A nanobody against a bacterial ParE-like toxin domain

An arginine in a helical stretch of the target stood out as the one residue that the starting nanobody touched with its framework rather than a CDR loop. The target was a ParE-like toxin domain protein from a bacterial type II toxin-antitoxin system. Structures and outcomes alike were computed by a model, and nothing was measured.

Target sequence: MKIFQMMRFKNYAKKLPRHFQQVVLDAVEDIMANPDAGELKKGDLAGFRVHKFTMGRQLILMAYKVENDSLVLYQAGPHENFYKNLKRYLKEIGG

Starting nanobody: EVQLVESGGGVVQPGGSLRLSCVASRIPFFLSTMAWYRQTPGNQRDWLATINLVGPTTYADSVKGRFTVSRDNAKNTVYLQMNSLRPEDTALYYCRDETDDYWGQGTLVTVSS

In silico complex, binder last:
Amino acid sequence: MKIFQMMRFKNYAKKLPRHFQQVVLDAVEDIMANPDAGELKKGDLAGFRVHKFTMGRQLILMAYKVENDSLVLYQAGPHENFYKNLKRYLKEIGG
Amino acid sequence: EVQLVESGGGVVQPGGSLRLSCVASRIPFFLSTMAWYRQTPGNQRDWLATINLVGPTTYADSVKGRFTVSRDNAKNTVYLQMNSLRPEDTALYYCRDETDDYWGQGTLVTVSS
């Protein structure tokens, strides 16, 4: 399965301290092992799944899709405003 | 500016081993899928091996079992361990960032008696 990263995900991940970058990679590896485990979203976010993981003492959400045997990572961040921010992002990229 | 710098090439006898390194700068290396290619004069670059950002590897049939790709994200480095080298492995070896389509300048490997 190929992995693609949208720019918002890349910008979030590259700004993290190195030990937290490894936590994000571990979360991606967990998604790859079981892509269907993330919570399937409905409505405006139909087709998205959300994986939750802990980074430090904070709960982090990761929004992704599985399309054509590819994993596409869209956004990661804390729960506060996560879905509002994701919807805004999708409107910006035309999707 | 992005740079991929290969090293570790040289002259080795048939049956020998070499370890190539490719150091990346100014890319988010830990998010990159990295690959090795090789090229002889007058020919296309041949894909050899790929390493995914979370660790899975794939290999061309011509090198499977002899070559091993690995990475060290702390050093922004991808490696190619080449064992049981043959004269036909003589080539210029390139690393590539498959995610963002960057190439190194290459390191020469010569396998000769």
């Amino acid at each position: 399965m190929k992995i693609f990263q949208m720019m918002r995900f890349k910008n979030y991940a590259k700004k993290l301290p190195r030990h937290f970058q490894q936590v994000v990679l571990d979360a991606v590896e967990d998604i790859m092992a079981n892509p269907d485990a993330g919570e399937l979203k409905k409505g405006d976010l139909a087709g998205f799944r959300v994986h939750k993981f802990t980074m430090g003492r904070q709960l982090i959400l990761m929004a992704y899709k599985v399309e054509n045997d590819s994993l596409v990572l869209y956004q990661a961040g804390p729960h506060e405003n996560f879905y509002k921010n994701l919807k805004r992002y999708l409107k910006e990229i035309g999707g | 500016e992005v740079q991929l710098v290969e090293s570790g090439g040289g002259v080795v006898q048939p049956g020998g081993s070499l370890r190539l390194s490719c150091v990346a700068s100014r890319i988010p290396f830990f998010l990159s899928t990295m690959a090795w290619y090789r090229q002889t004069p007058g020919n296309q670059r041949d894909w050899l091996a790929t390493i995914n950002l979370v660790g899975p590897t794939t290999y061309a049939d011509s090198v499977k079992g002899r070559f091993t790709v690995s990475r060290d994200n702390a050093k922004n480095t991808v490696y190619l361990q080449m064992n049981s080298l043959r004269p036909e492995d003589t080539a210029l070896y390139y690393c590539r960032d498959e995610t963002d389509d960057y190439w190194g300048q290459g390191t020469l490997v010569t396998v000769s008696s």

Numbering is sequential along each chain and follows no antibody scheme. Initially, the binder's framework Asn73 made a backbone hydrogen bond to target Arg18. Binder Phe30 and Leu31 (CDR1) lay against the target's helical surface, Leu53 and Val54 (CDR2) spanned target Ile3, Val28 and Glu29, and Asp100 (CDR3) formed a salt bridge with target Lys10. Each trial mutated the best binder so far, called the template, and was compared with it.

Trial 1. With Phe30Pro engineered into CDR1, the target was predicted to find the binder a tighter partner. The phenylalanine had covered target Ala13, Lys14, Gln21 and Leu25, whereas proline touched Arg18 and Gln21. Binder Pro28 took over Ala13 and Lys14, Leu31 traded Lys10 for Gln21, and Val54 left Val28. The small, rigid ring may have let the whole loop settle better. This variant became the template.

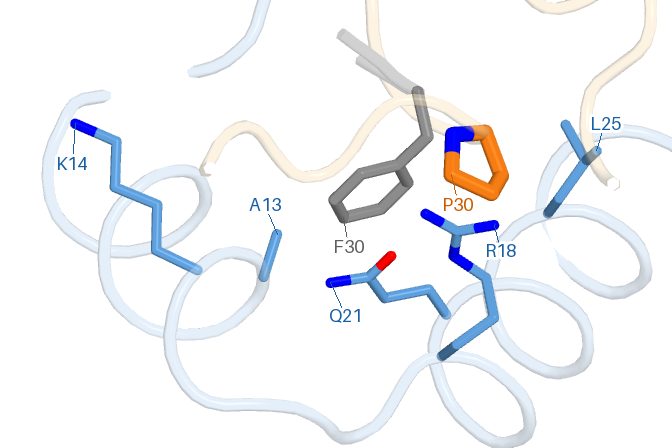
Phe30Pro beside target Ala13, Lys14, Arg18, Gln21 and Leu25, with the old side chain gray, the new one orange and target residues blue. In every panel, a dashed line is a polar contact in that particular model; a bond that most other predictions lack is treated as absent in the text.

Trial 2. For the complex, Pro28Arg, Leu31Arg and Leu53Asp together were computed to be strongly affinity-reducing, and the model could not place the variant reliably. Pro28 had contacted target Ala13, Lys14 and Gln21; Leu31 had nestled among Ala13, Gln21, Val24 and Leu25; and Leu53 had touched Leu25. Charges probably suited these largely nonpolar contacts poorly, though no single mutation could be blamed.

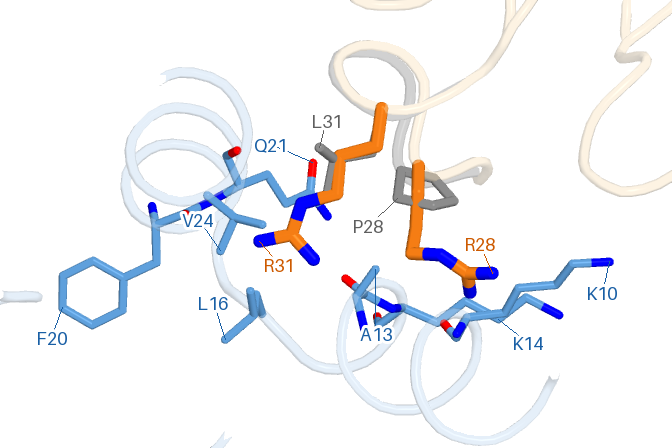
Leu31Arg and Pro28Arg laid onto the template's pose, near target Lys10, Ala13, Lys14, Gln21 and Val24.

Trial 3. By the model's reckoning, the Pro30Lys, Asn52Ser and Leu53His variant was a far weaker binder than the template, with no dependable pose. Pro30 had rested against target Arg18 and Gln21, while in CDR2 Asn52 had grazed Met1 and Ile3, and Leu53 had met Leu25. A lysine near Arg18 and a polar ring near Leu25 were both plausible liabilities.

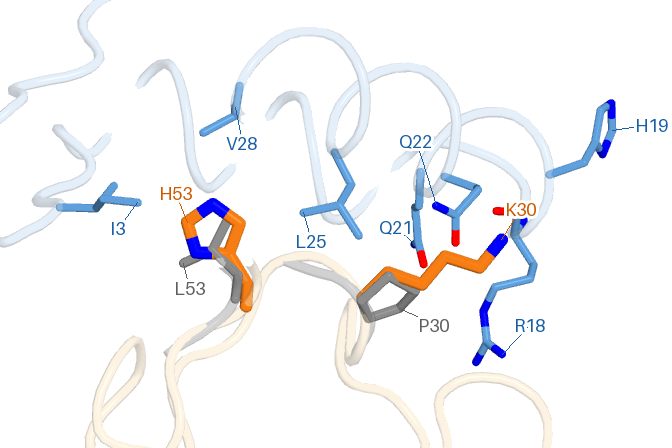
Pro30Lys and Leu53His laid onto the template's pose, near target Ile3, Arg18, Gln21 and Leu25.

Trial 4. Introduced into CDR2, Val54Ile was a predicted setback for binding. Isoleucine kept valine's contacts with target Glu29 and Met32 and also reached Ile3. The added hydrophobic contact did not explain the loss, and the template stayed unchanged.

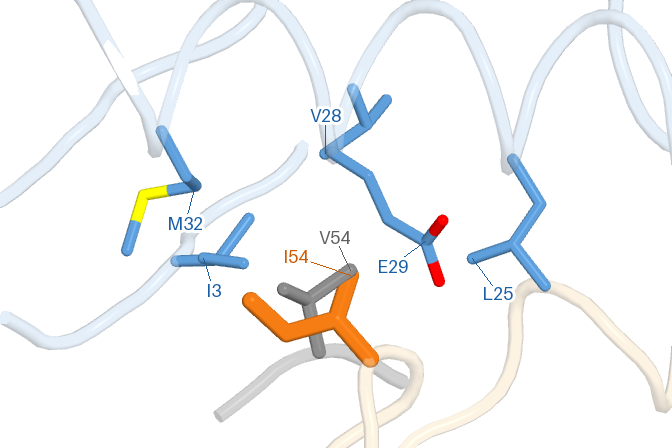
Val54Ile with target Ile3, Leu25, Val28, Glu29 and Met32.

Trial 5. With Thr58Asn in CDR2, the target was expected to find the binder an essentially unchanged partner. Neither small polar side chain made lasting contact with the target, which fitted the neutral result. The mutation was not kept.

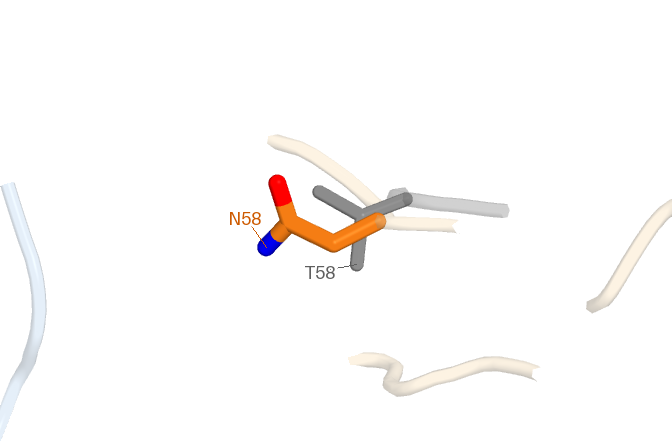
Thr58Asn, with no target residue close enough to be drawn.

Trial 6. In the complex, Leu53Ile was modelled as roughly affinity-neutral. Isoleucine preserved the contact with target Leu25 and added one with Ile3, in a nearby strand. This hydrophobic patch apparently accepted either branched isomer, and the template retained leucine.

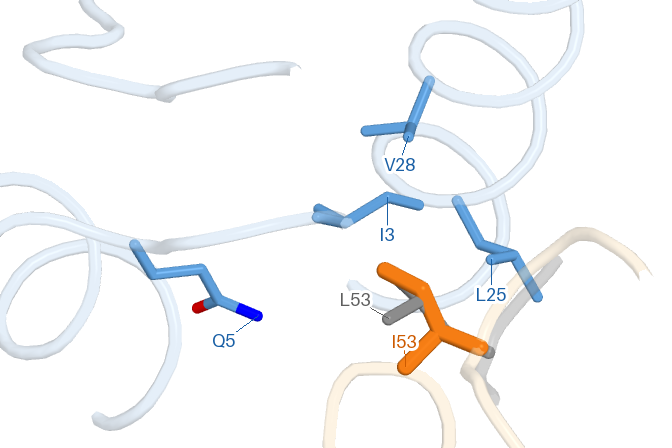
Leu53Ile with target Ile3, Gln5, Leu25 and Val28.

Trial 7. As the model judged it, the Thr33Gln, Val54Ile and Pro56Ser variant was a far stronger binder than the template, which it replaced. In CDR1, Gln33 brushed target Ile3, where threonine had made no persistent contact. Ile54 again added Ile3 to Glu29 and Met32, and position 56 in CDR2 stayed clear of the target. Since Val54Ile alone had been unfavorable, the gain presumably depended on one or both companions, perhaps through loop shape; the contacts did not account for its size.

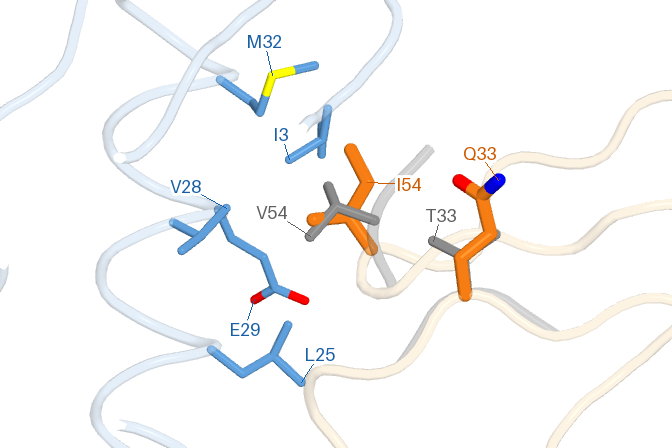
Val54Ile and Thr33Gln with target Ile3, Leu25, Val28, Glu29 and Met32.

Trial 8. Introduced together, Pro30Phe and Asn52Tyr were a major predicted setback, leaving the binder's position uncertain. Pro30 had leaned on target Arg18, and Asn52 had only skimmed Met1 and Ile3. Two aromatic rings may have crowded the interface. The starting design had held a pose with Phe30, which cast some suspicion on the tyrosine or the pairing.

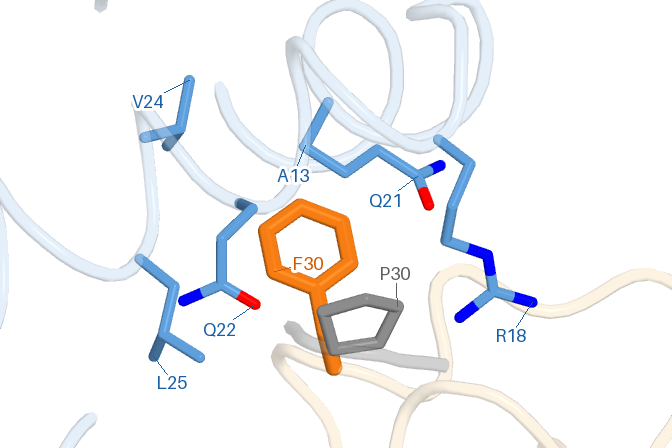
Pro30Phe with target Ala13, Arg18, Gln21, Gln22, Val24 and Leu25.

Trial 9. Given Pro28Ser, Pro30His and Leu53Phe, the binder was predicted to be a much looser partner for the target, and no credible pose emerged. The prolines had touched target Lys14 and Arg18, respectively, and Leu53 had bridged Ile3 and Leu25. A more flexible CDR1, excess bulk in CDR2, or both could have been responsible.

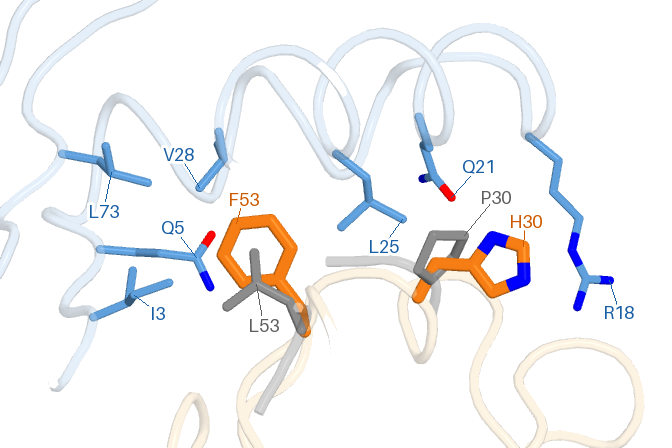
Leu53Phe and Pro30His with target Ile3, Gln5, Arg18, Gln21, Leu25 and Val28.

Trial 10. For the bound nanobody, Pro28Ile was computed to reduce affinity sharply. Proline had sat against target Lys14, but isoleucine only grazed Arg18. Binder Ile27 came to touch Arg18 while Leu31 lost Gln21, suggesting that CDR1 had shifted. Hydrophobicity alone seemed unable to replace proline's constrained backbone.

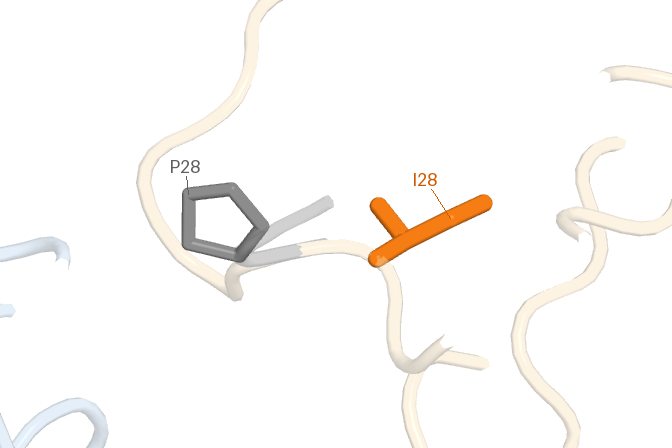
Pro28Ile, with the old binder laid onto the new pose and no target residue close enough to be drawn.

Trial 11. By the model's estimate, the Leu53Pro, Thr57Glu and Thr99Asp variant bound far more weakly than the template and could not be positioned with confidence. Leu53 had contacted target Ile3 and Leu25, while Thr57 in CDR2 had had no regular partner. Thr99 in CDR3 had lain against target Lys10 and made a backbone hydrogen bond to it. Two interface residues changed at once, so their effects could not be separated.

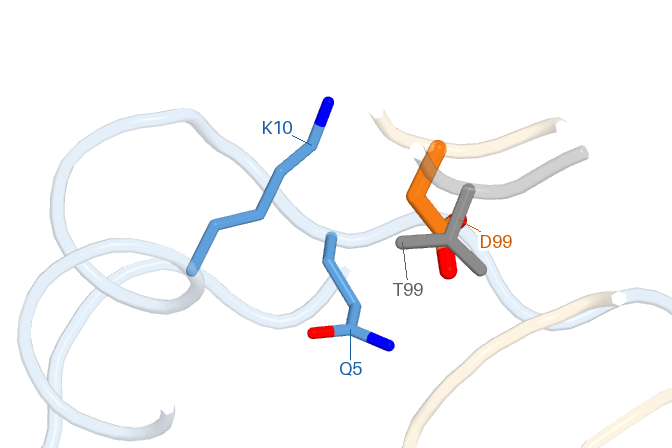
Thr99Asp with target Gln5 and Lys10.

Trial 12. Introduced alone, Leu53Gly was a severe setback for predicted binding, and the model found no trustworthy pose. Glycine removed the side chain spanning target Ile3 and Leu25 and probably loosened CDR2. Together with the tolerance of isoleucine, this suggested that the patch needed a medium-sized aliphatic group.

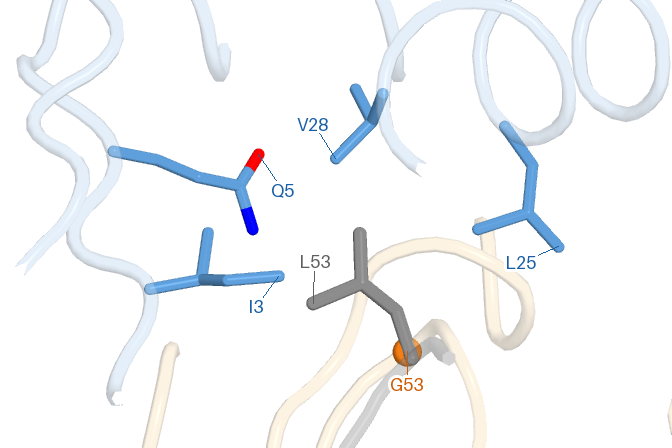
Leu53Gly with target Ile3, Gln5, Leu25 and Val28.

Trial 13. With Thr58Asn and Asp100Met engineered in, the target was expected to find the binder a tighter partner. Position 58 still made no sustained contact. Asp100, by then salt-bridged to target Lys14, gave way to a methionine lying against both Lys10 and Lys14, plausibly along their nonpolar stems. Thr58Asn had been neutral on an earlier template, making methionine the likelier cause. Both mutations were carried forward.

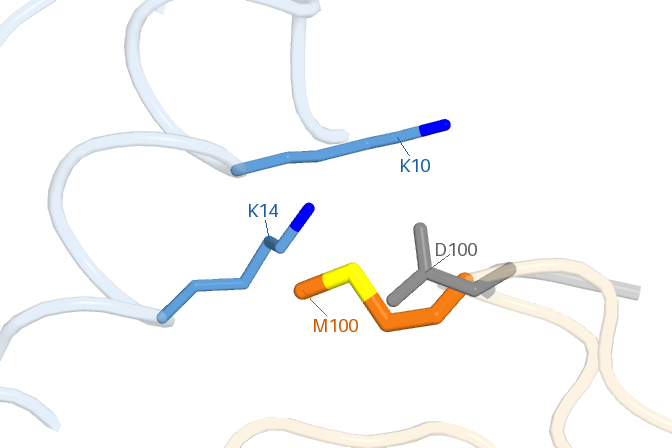
Asp100Met with target Lys10 and Lys14.

Trial 14. In the complex, Thr99Asp alone was modelled as strongly affinity-reducing. Aspartate still touched target Lys10 but lost the backbone hydrogen bond to it, bonding to Gln5 instead. Binder Gln33 gained a hydrogen bond to the backbone of target Ile3, while Met100 lost Lys14. No salt bridge appeared, and the new bonds apparently did not compensate for the disturbed hold on the lysines.

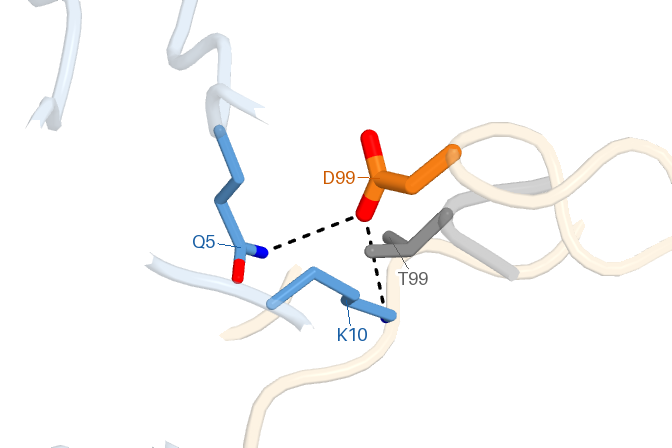
Thr99Asp with target Gln5 and Lys10.

Trial 15. By the model's reckoning, the Pro28Gln variant was a much weaker binder than the template. Proline had contacted target Ala13, Lys14 and Gln21, of which glutamine kept only Lys14, and binder Met100 lost its own contact with that lysine. With polar and nonpolar replacements both faring badly, proline's shape and rigidity seemed to be what mattered.

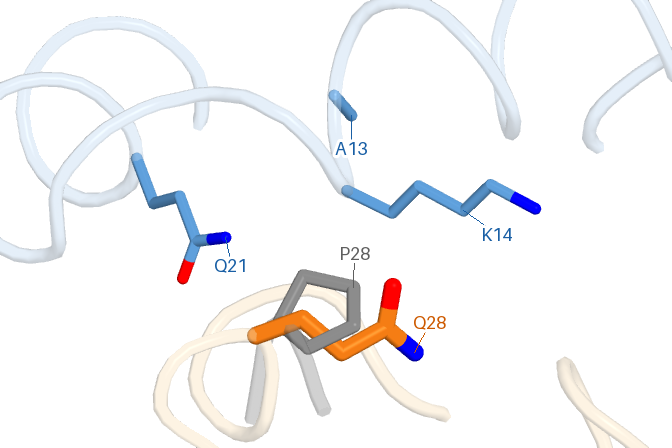
Pro28Gln with target Ala13, Lys14 and Gln21.

Trial 16. Introduced into CDR3, Thr99Gln was a predicted setback. Glutamine kept the backbone hydrogen bond to target Lys10 but no longer packed against it, instead lying against Gln5 and hydrogen bonding to it. The loss was milder than with aspartate, perhaps because the backbone bond survived. Neither replacement profited overall from reaching Gln5.

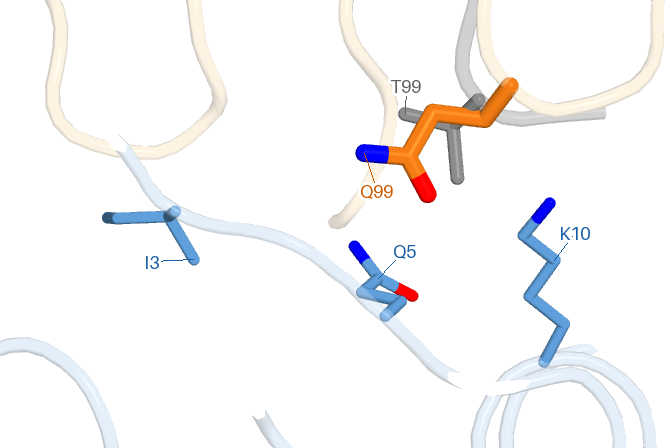
Thr99Gln with target Ile3, Gln5 and Lys10.

Trial 17. With Pro30Phe and Met100Asp, both returns to starting residues, the target was predicted to find the binder a looser partner. Phe30 again covered target Ala13, Lys14, Gln21 and Leu25, and Asp100 exchanged packing against both lysines for a salt bridge to Lys10. Binder Leu31 gained Gln5 and Ile54 gained Val28, but Pro28 lost Ala13, and both Pro28 and Leu31 lost Gln21. The result agreed with trials 1 and 13 without isolating either mutation.

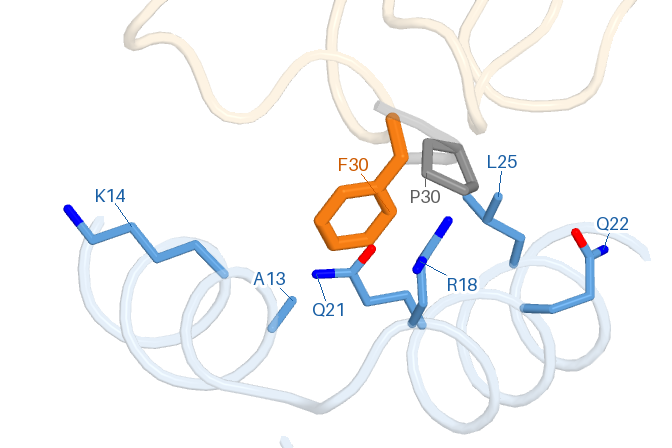
Pro30Phe with target Ala13, Lys14, Arg18, Gln21, Gln22 and Leu25.

The best design came from trial 13 and carried Phe30Pro, Thr33Gln, Val54Ile, Pro56Ser, Thr58Asn and Asp100Met. It was predicted to bind far better than the starting nanobody, with a confidently modelled interface.

Final sequence: EVQLVESGGGVVQPGGSLRLSCVASRIPFPLSQMAWYRQTPGNQRDWLATINLIGSTNYADSVKGRFTVSRDNAKNTVYLQMNSLRPEDTALYYCRDETMDYWGQGTLVTVSS

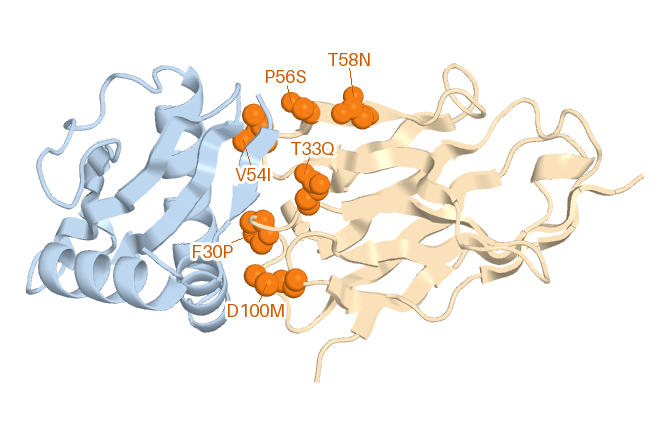
The whole final complex, with the target pale blue, the binder pale orange and side chains that differ from the start as orange spheres.

The predictions favored compact, largely nonpolar binder side chains, even against the target's charged residues. In CDR1, they favored prolines at 28 and 30, facing target Ala13, Lys14, Arg18 and Gln21. Leu31, never mutated alone, filled the space by target Val24 and Leu25 and made a backbone hydrogen bond to Gln5. In CDR2, leucine or isoleucine at 53 suited target Ile3 and Leu25, while Ile54, against Ile3, Glu29 and Met32, was favored only when introduced with Gln33 and Ser56. In CDR3, threonine was preferred at 99, holding target Lys10, and apparently methionine at 100, across Lys10 and Lys14. Framework Asn73 and Asn76 hydrogen bonded to target Arg18 but went untested.

The predictions argued against replacing either CDR1 proline, removing the side chain at 53, or trading Thr99's hold on target Lys10 for a hydrogen bond to Gln5. Combinations that brought charges or aromatic rings into the CDR1 and CDR2 contacts also fared poorly.